Changing an antibody against a Pseudomonas BetI-type repressor

The target is a Pseudomonas protein containing a BetI-type transcriptional repressor C-terminal domain, and the sequence shown may be just one domain of it.

Target sequence: MGIEGFKATWQAQIPELSKRIKANWYRQLTAVSASPTPAAATEAALIAKGYLVGLLDAEAIDEPAASLLGGYLVHIEQDVMARLGSS

Starting antibody Fv: VH: EVKLHQSGAELVNPGASVKISCKAPGYTSNNYTMEWVKQRPGHGLEWIGEIDFEDLETNYNEKFKDKATFTADTSSNTAYMQLSSLTSDDSAVYYCAKGSKMYWGQGTTVTVSS VL: DIELTQSPSSMYASLGERVTITCKASQDVYGYFNWFQQKPGKSPKTLIYHAKWLMDGVPSRFSGSGSGQDYSLIISSLEFEDMGIYYCLQTYSHPRTFGGGTKLELK

In silico complex, binder last:
């Protein structure tokens, strides 16, 4: 199970992506969001960025799609850092 | 450039059903969704739902789940929307649109008469 | 459902003017945002997808910007053929939802 709002949210976003890629991507986002420390969140975010670059280089996504997925990752990273900084 | 072709205008009686077709070009791969949209004068645009050509999975707007039924023939790149139990509220222009970019069809006018 | 509030509902502009149309979503939609144009009696035509990417064949005077909840369509120098109704659309979450439209008229 990944981030909440799975079918209604992720299916609308880039319906042209295969369901396997979407599942793997949400697993990456979950790892970032669930990080217990800022260092773990940074590490998880770097791994997720590497996954995106791999998808782009393999032509599984194009630049418009990569821009959207990357922007969403930045949002998730900012949210987790804010949560962790309040402790 | 993507050109979608929808079936022609329909004049139908209340309580009947109508089936609208939407055909994509023959070179089209199946890695897309076909979206269905309703437009009424004074009511704006409403998303009815979609069908995924890769696995024929459907997603309906809750407002339309008992009104619309989606099917597809992937060998002909044709999507279908059936509207059932028609009332005057169903009189509208219906569009198909392809994928996240929303390549729009030309529209199909449905008129429900008394 | 995500509500899109489009502004203005109508406007007048002169040829050559810079036109800006805005759309505000009731929650963040993270760039999952399209703009399309509809001329009277015609089907819609997508201009911008994923917030800022031009569809093929759309003149470069059109651009899109924004993030989070706030998105804009910009026409850098209005031409006569740009008259019509412009709509925003979010594709972040089902159900997909539309703005109320902006009617663009020559002064």
């Amino acid at each position: 199970m990944g981030i909440e709002g799975f079918k209604a949210t992720w299916q609308a976003q880039i319906p042209e992506l295969s369901k396997r890629i979407k599942a793997n991507w949400y697993r990456q986002l979950t790892a970032v969001s669930a990080s217990p420390t800022p260092a773990a969140a940074t590490e998880a975010a770097l791994i997720a960025k590497g996954y995106l670059v791999g998808l782009l280089d393999a032509e599984a996504i194009d630049e418009p799609a990569a821009s959207l997925l990357g922007g969403y990752l930045v949002h998730i990273e900012q949210d987790v850092m804010a949560r962790l900084g309040s402790s | 450039e993507v050109k979608l072709h929808q079936s022609g205008a329909e004049l139908v009686n209340p309580g009947a059903s109508v089936k609208i077709s939407c055909k994509a070009p023959g070179y089209t791969s199946n890695n897309y969704t076909m979206e269905w949209v309703k437009q009424r004068p004074g009511h704006g645009l409403e998303w009815i739902g979609e069908i995924d050509f890769e696995d024929l999975e459907t997603n309906y707007n809750e407002k339309f789940k008992d009104k619309a039924t989606f099917t597809a023939d992937t060998s002909s790149n044709t999507a279908y929307m059936q509207l059932s139990s028609l009332t005057s509220d169903d009189s509208a222009v219906y569009y198909c649109a392809k994928g996240s970019k929303m390549y729009w069809g030309q529209g199909t006018t449905v008129t429900v008469s008394s | 459902d995500i509500e899109l509030t489009q502004s203005p509902s109508s406007m007048y502009a002169s040829l050559g003017e810079r036109v800006t149309i805005t759309c505000k979503a009731s929650q963040d939609v993270y760039g999952y945002f399209n703009w399309f144009q509809q001329k009277p009696g015609k089907s819609p035509k997508t201009l911008i997808y994923h917030a800022k990417w031009l569809m093929d064949g759309v003149p470069s005077r059109f651009s899109g910007s924004g993030s989070g909840q706030d998105y804009s369509l910009i026409i850098s120098s209005l031409e006569f053929e740009d008259m019509g109704i412009y709509y925003c659309l979010q594709t972040y979450s089902h159900p997909r939802t539309f703005g109320g439209g902006t009617k663009l008229e020559l002064k």

The site combines a loop, Trp10 to Ser18, with helical residues including Lys19, Pro64, Leu68 and Tyr72. Numbering runs sequentially along each chain. Antibody residues are always marked heavy or light, and all others are the target's. Every structure and every effect of a change here is computed, not measured. Each variant is built on and compared with the incumbent, the best design so far.

1. What happens if we change heavy aspartate 52 to tryptophan, light tyrosine 32 to lysine and light tyrosine 49 to lysine? Result: the variant is a far poorer predicted binder, with no reliable placement. In the incumbent, light Tyr32 rests against Gln13 and Leu68, light Tyr49 covers Pro64, and heavy Asp52 grazes Lys19. Charges probably suit the nonpolar patches badly, though no change is isolated.

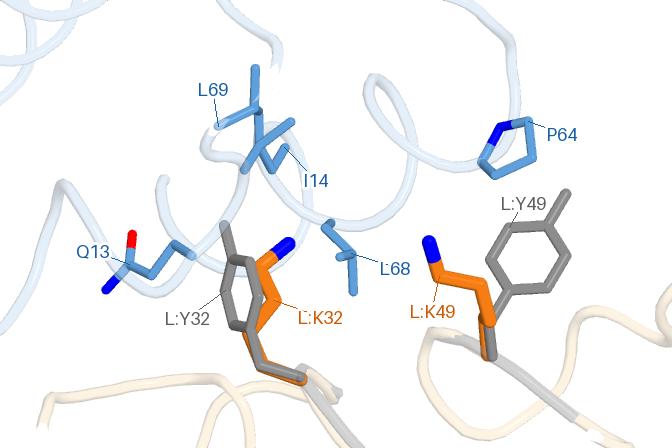
Light tyrosines 32 and 49 to lysine near Gln13, Pro64 and Leu68, with old side chains gray, new ones orange and target residues blue. Only one of the repeated predictions is pictured each time, with dashes for its possible hydrogen bonds; the text counts only contacts that most of the models share.

2. What about heavy aspartate 52 to serine with heavy aspartate 55 to glutamate? Result: the pair is computed to be strongly unfavorable, and the model cannot settle on a complex. Heavy Asp55 forms a salt bridge with Lys19 in the incumbent. Removing one nearby acid and lengthening another may upset that pairing.

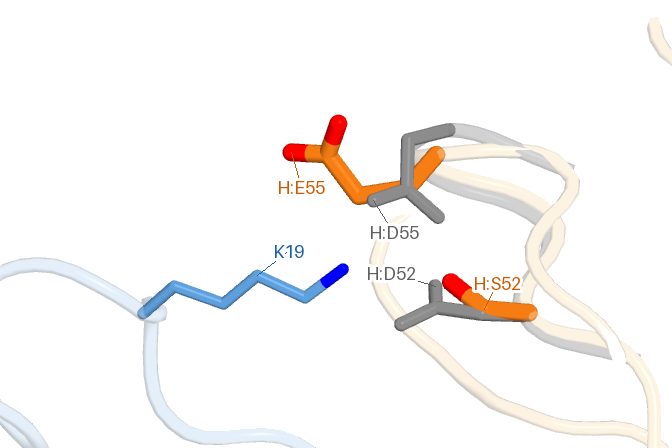
Heavy aspartate 52 to serine and aspartate 55 to glutamate, beside Lys19.

3. How does light serine 93 to proline fare? Result: the modelled interaction gets much weaker, leaving no trustworthy pose. The serine only brushes Thr9 and Ala12, so lost contacts explain little. Proline restricts the backbone and may distort the loop carrying light Tyr92 and light His94, which both engage the target.

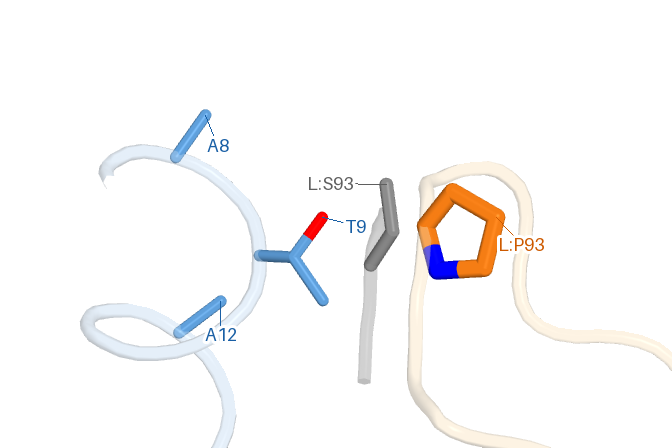
Light serine 93 to proline, near Thr9 and Ala12.

4. Suppose we change light tyrosine 30 to methionine, light tyrosine 32 to glutamate, light serine 93 to tyrosine and light arginine 96 to phenylalanine? Result: the variant is predicted to bind far more weakly, and its position is uncertain. It gives up the rings lying against Tyr72, His75, Gln13 and Leu68, plus the arginine's hydrogen bond to the Ala12 backbone. Their separate costs are unknown.

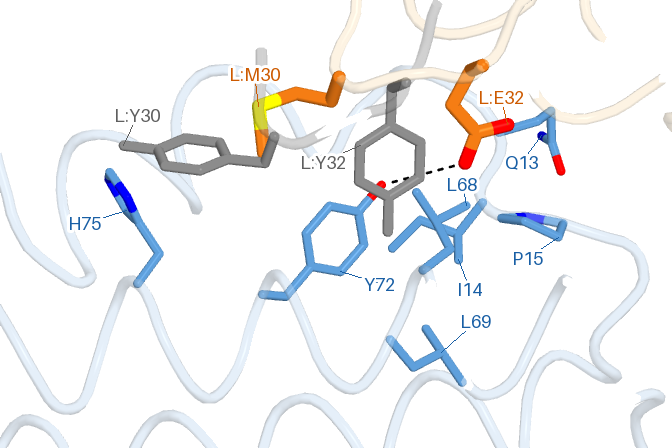
Light tyrosine 30 to methionine and tyrosine 32 to glutamate, near Gln13, Leu68, Tyr72 and His75.

5. What does light arginine 96 to lysine do alone? Result: it is computed to be favorable and gives a new incumbent. The hydrogen bond to Ala12 disappears, and the lysine makes no lasting contact. Elsewhere, heavy Asn31 meets Glu16, heavy Glu54 meets Lys19 and light Trp53 meets Ser67. Perhaps removing the bulky arginine tip lets the surfaces settle differently.

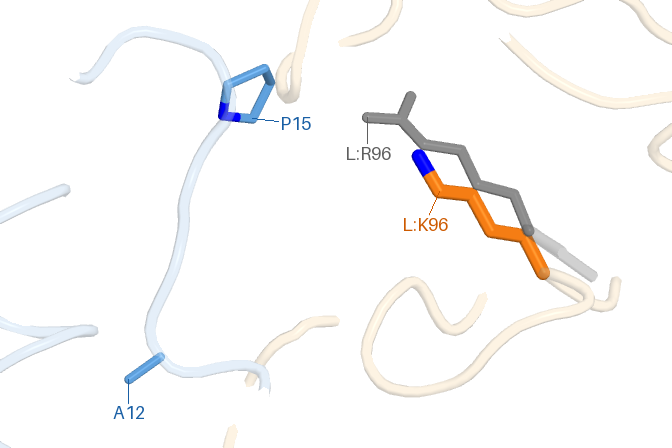
Light arginine 96 to lysine, beside Ala12 and Pro15.

6. And heavy asparagine 31 to arginine with heavy glutamate 50 to isoleucine? Result: this is a better predicted binder, and both changes carry forward. The arginine loses the asparagine's contact with Glu16, while the isoleucine just reaches Pro15, where the glutamate had no steady partner. Light Tyr49 gains a hydrogen bond to Asp62. A nonpolar neighbor plausibly suits Pro15, but the two effects are not separated.

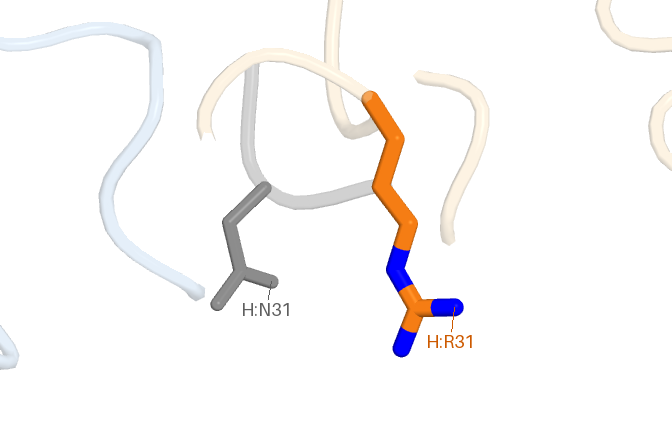
Heavy asparagine 31 to arginine, with no target residue near enough to draw.

7. What follows from heavy aspartate 55 to glutamate with light glycine 31 to leucine? Result: predicted binding weakens sharply. The glutamate keeps the salt bridge to Lys19, but heavy Asp52 and heavy Glu57 lose theirs. The leucine does not retain the glycine's faint touch on Leu68. The longer acid may disturb its neighbors, although the leucine could also be responsible.

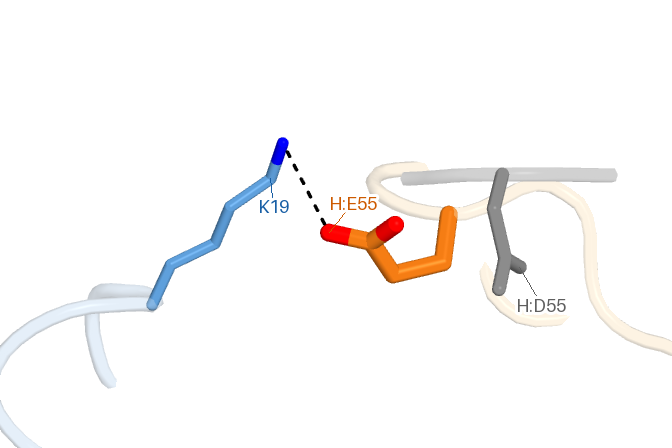
Heavy aspartate 55 to glutamate, beside Lys19.

8. How does the model respond to light tyrosine 32 to arginine? Result: the change is computed to be highly unfavorable, with no dependable pose. This time the loss of the ring against Gln13 and Leu68 is isolated. Together with the lysine and glutamate variants, it suggests that this spot favors an aromatic surface over a flexible charged chain.

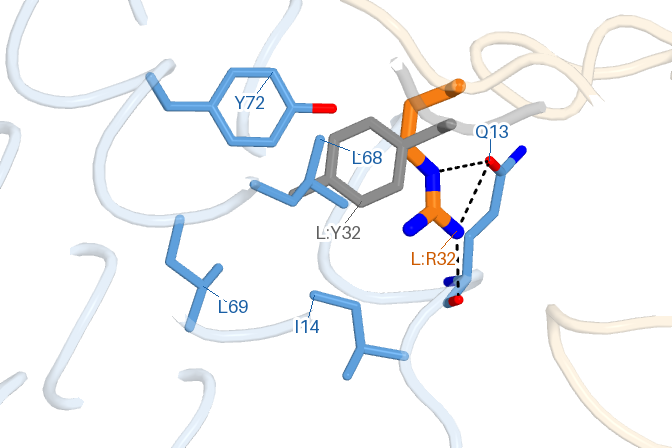
Light tyrosine 32 to arginine, near Gln13, Leu68 and Tyr72.

9. What of heavy threonine 33 to isoleucine with heavy aspartate 52 to glutamate? Result: the variant is a much poorer predicted binder and cannot be placed reliably. In the incumbent, the threonine sits against Pro15 and the aspartate pairs with Lys19. Both replacements are larger, so crowding is a possible cause.

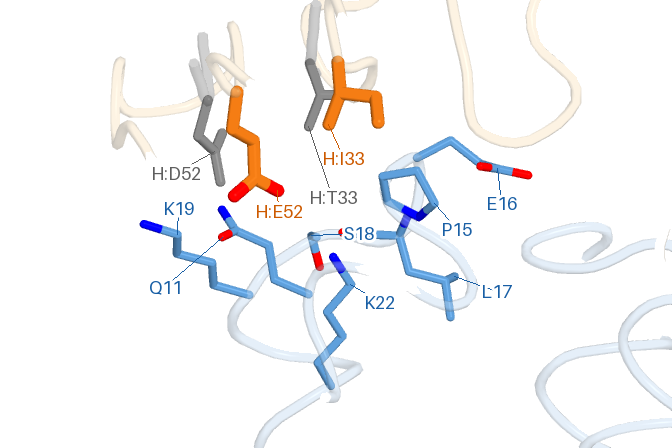
Heavy threonine 33 to isoleucine and aspartate 52 to glutamate, near Pro15, Lys19 and Lys22.

10. Where do heavy isoleucine 50 to phenylalanine and light serine 93 to leucine lead? Result: the modelled interaction becomes far weaker, without a convincing complex. The original side chains lie beside Pro15 and Thr9, respectively, and there may be too little room for bulkier ones.

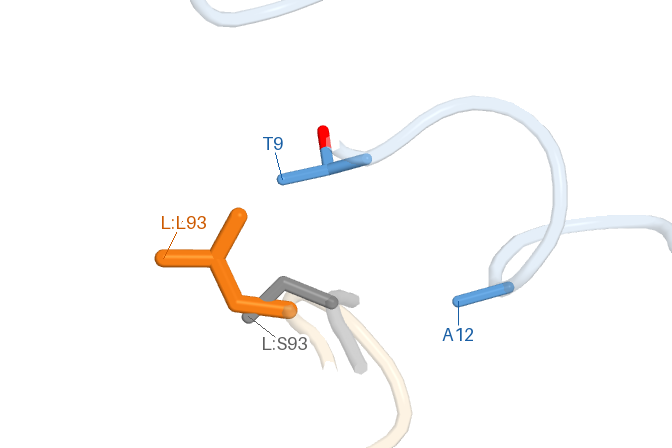
Light serine 93 to leucine, near Thr9 and Ala12.

11. What if we change light tyrosine 30 to glutamine, light histidine 50 to tyrosine, light threonine 91 to serine and light lysine 96 to tyrosine? Result: the variant is predicted to bind more tightly and becomes the incumbent. Light Tyr50 adds Ala65 to the histidine's contacts with Pro64 and Leu68. Light Tyr96 lies against Ala12 and hydrogen-bonds to its backbone, where the lysine hardly reached. Light Gln30 keeps Tyr72 but loses His75, and light Ser91 remains marginal. The new rings may outweigh the lost one.

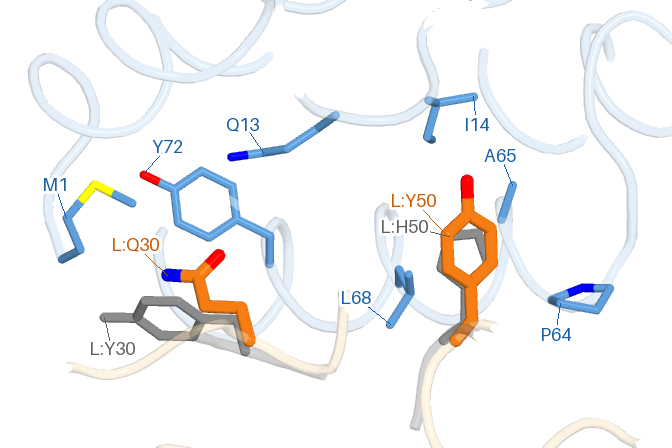
Light histidine 50 to tyrosine and tyrosine 30 to glutamine, near Pro64, Ala65, Leu68 and Tyr72.

12. Now, what about heavy threonine 33 to arginine, light tryptophan 53 to tyrosine and light tyrosine 96 to methionine? Result: the combination is computed to be very unfavorable. The arginine keeps Pro15 and bonds to its backbone, but brings positive charge close to Lys22. Light Tyr53 keeps Pro64 while losing Glu63, and light Met96 lets go of Ala12. Repulsion and thinner packing may both contribute.

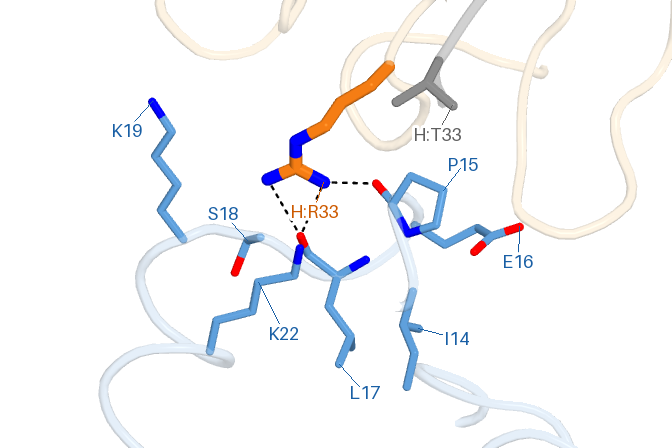
Heavy threonine 33 to arginine, near Pro15 and Lys22.

13. What comes of heavy arginine 31 to asparagine, light glutamine 30 to tyrosine and light glycine 31 to aspartate? Result: the modelled interaction gets stronger, and all three carry forward. Two restore starting residues. Light Tyr30 again touches His75 and hydrogen-bonds to it, while heavy Asn31 rests on Glu16, replacing the arginine's contacts with Ser18 and the Glu16 backbone. Light Asp31, like the glycine, only skims Leu68. Heavy Asp52 also gains a salt bridge to Lys22, so the credit cannot be assigned.

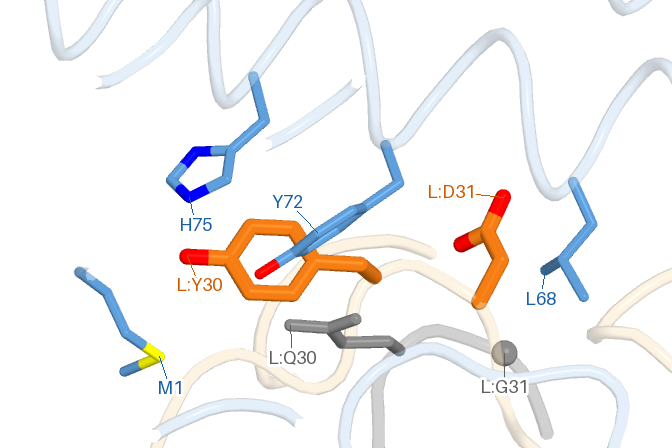
Light glutamine 30 to tyrosine and glycine 31 to aspartate, near Leu68, Tyr72 and His75.

14. Suppose we change heavy glutamate 54 to tyrosine, heavy serine 100 to asparagine, light tyrosine 30 to valine and light tyrosine 50 to alanine? Result: the variant is predicted to bind much more weakly. The antibody shifts, and the serine's hydrogen bonds to Glu16 vanish. Light Val30 loses Tyr72, and light Ala50 loses Pro64 and Ala65. Heavy Tyr54 touches Lys19 and Lys22 but offers them no negative charge. Several supports probably weaken together.

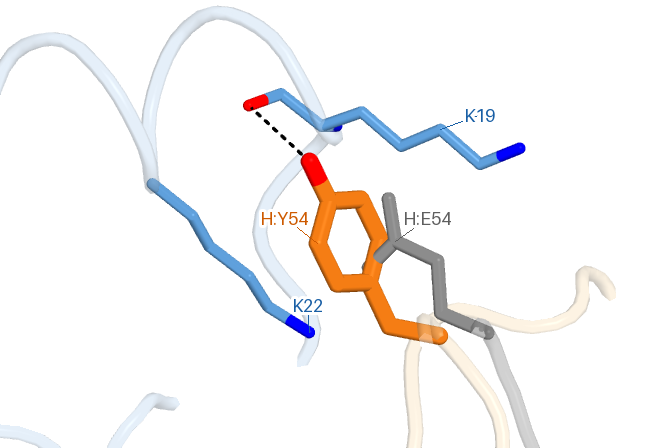
Heavy glutamate 54 to tyrosine, beside Lys19 and Lys22.

15. How do heavy threonine 33 to arginine, light tyrosine 49 to phenylalanine and light tyrosine 92 to arginine fare? Result: they make a far poorer predicted binder. Heavy Arg33 again approaches Lys22, whose salt bridge with heavy Asp52 disappears. Light Arg92 touches only Thr9, giving up the tyrosine's packing and hydrogen bonds with Gln11, Ala12 and Tyr72. Light Phe49 still covers Pro64, making the arginines the likelier causes.

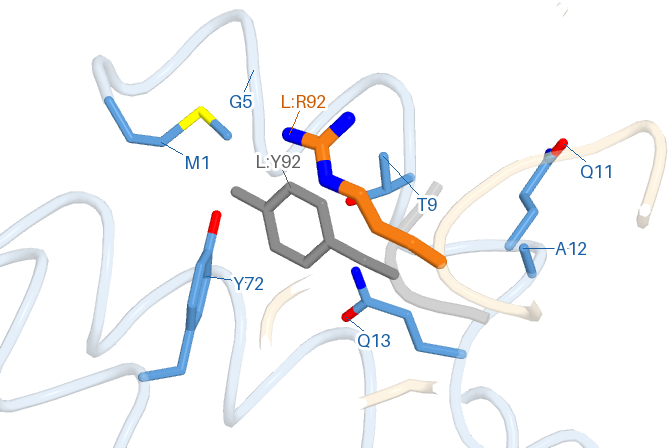
Light tyrosine 92 to arginine, near Thr9, Gln11, Ala12 and Tyr72.

16. What does heavy asparagine 31 to arginine do by itself? Result: predicted binding is essentially unchanged, and the incumbent stays. Contact moves from Glu16 to Leu17 and Ser18, apparently an even exchange. This suggests that the position contributed little to the gains in variants 6 and 13.

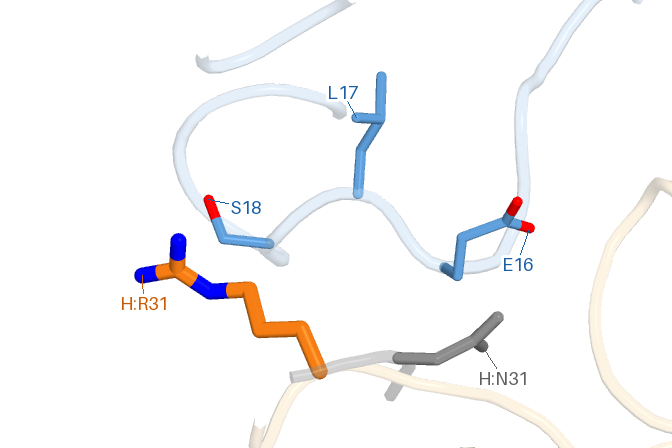
Heavy asparagine 31 to arginine, near Glu16, Leu17 and Ser18.

The best design overall is variant 13, a far better predicted binder than the start, with a confidently modelled interface. It differs from the start at heavy Ile50 and light Asp31, Tyr50, Ser91 and Tyr96.

Final antibody Fv: VH: EVKLHQSGAELVNPGASVKISCKAPGYTSNNYTMEWVKQRPGHGLEWIGIIDFEDLETNYNEKFKDKATFTADTSSNTAYMQLSSLTSDDSAVYYCAKGSKMYWGQGTTVTVSS VL: DIELTQSPSSMYASLGERVTITCKASQDVYDYFNWFQQKPGKSPKTLIYYAKWLMDGVPSRFSGSGSGQDYSLIISSLEFEDMGIYYCLQSYSHPYTFGGGTKLELK

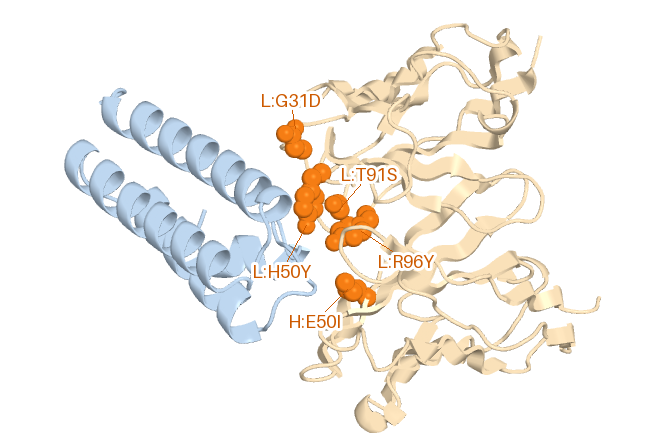
The final complex, with the target pale blue, the antibody pale orange and side chains that differ from the start as orange spheres.

So what does this target want? The predictions favor aromatic light-chain residues along its helices: light Tyr30 against Tyr72 and His75, light Tyr32 against Gln13 and Leu68, light Tyr92 spanning Gln11, Ala12 and Tyr72, and light Tyr49, Tyr50 and Trp53 around Pro64. On the heavy chain, they favor modestly sized Thr33 and Ile50 against Pro15, heavy Ser100 hydrogen-bonding to Glu16, and acids at heavy 52, 54, 55 and 57 around Lys19, with short aspartates at 52 and 55.

The predictions argue most directly against arginine at light 32 and proline at light 93, and they prefer lysine to arginine at light 96, where the best design has tyrosine. From combined changes, and so less certainly, they also discourage positive charge near Lys22, arginine at light 92, and extra bulk at heavy 33, heavy 52 or light 93.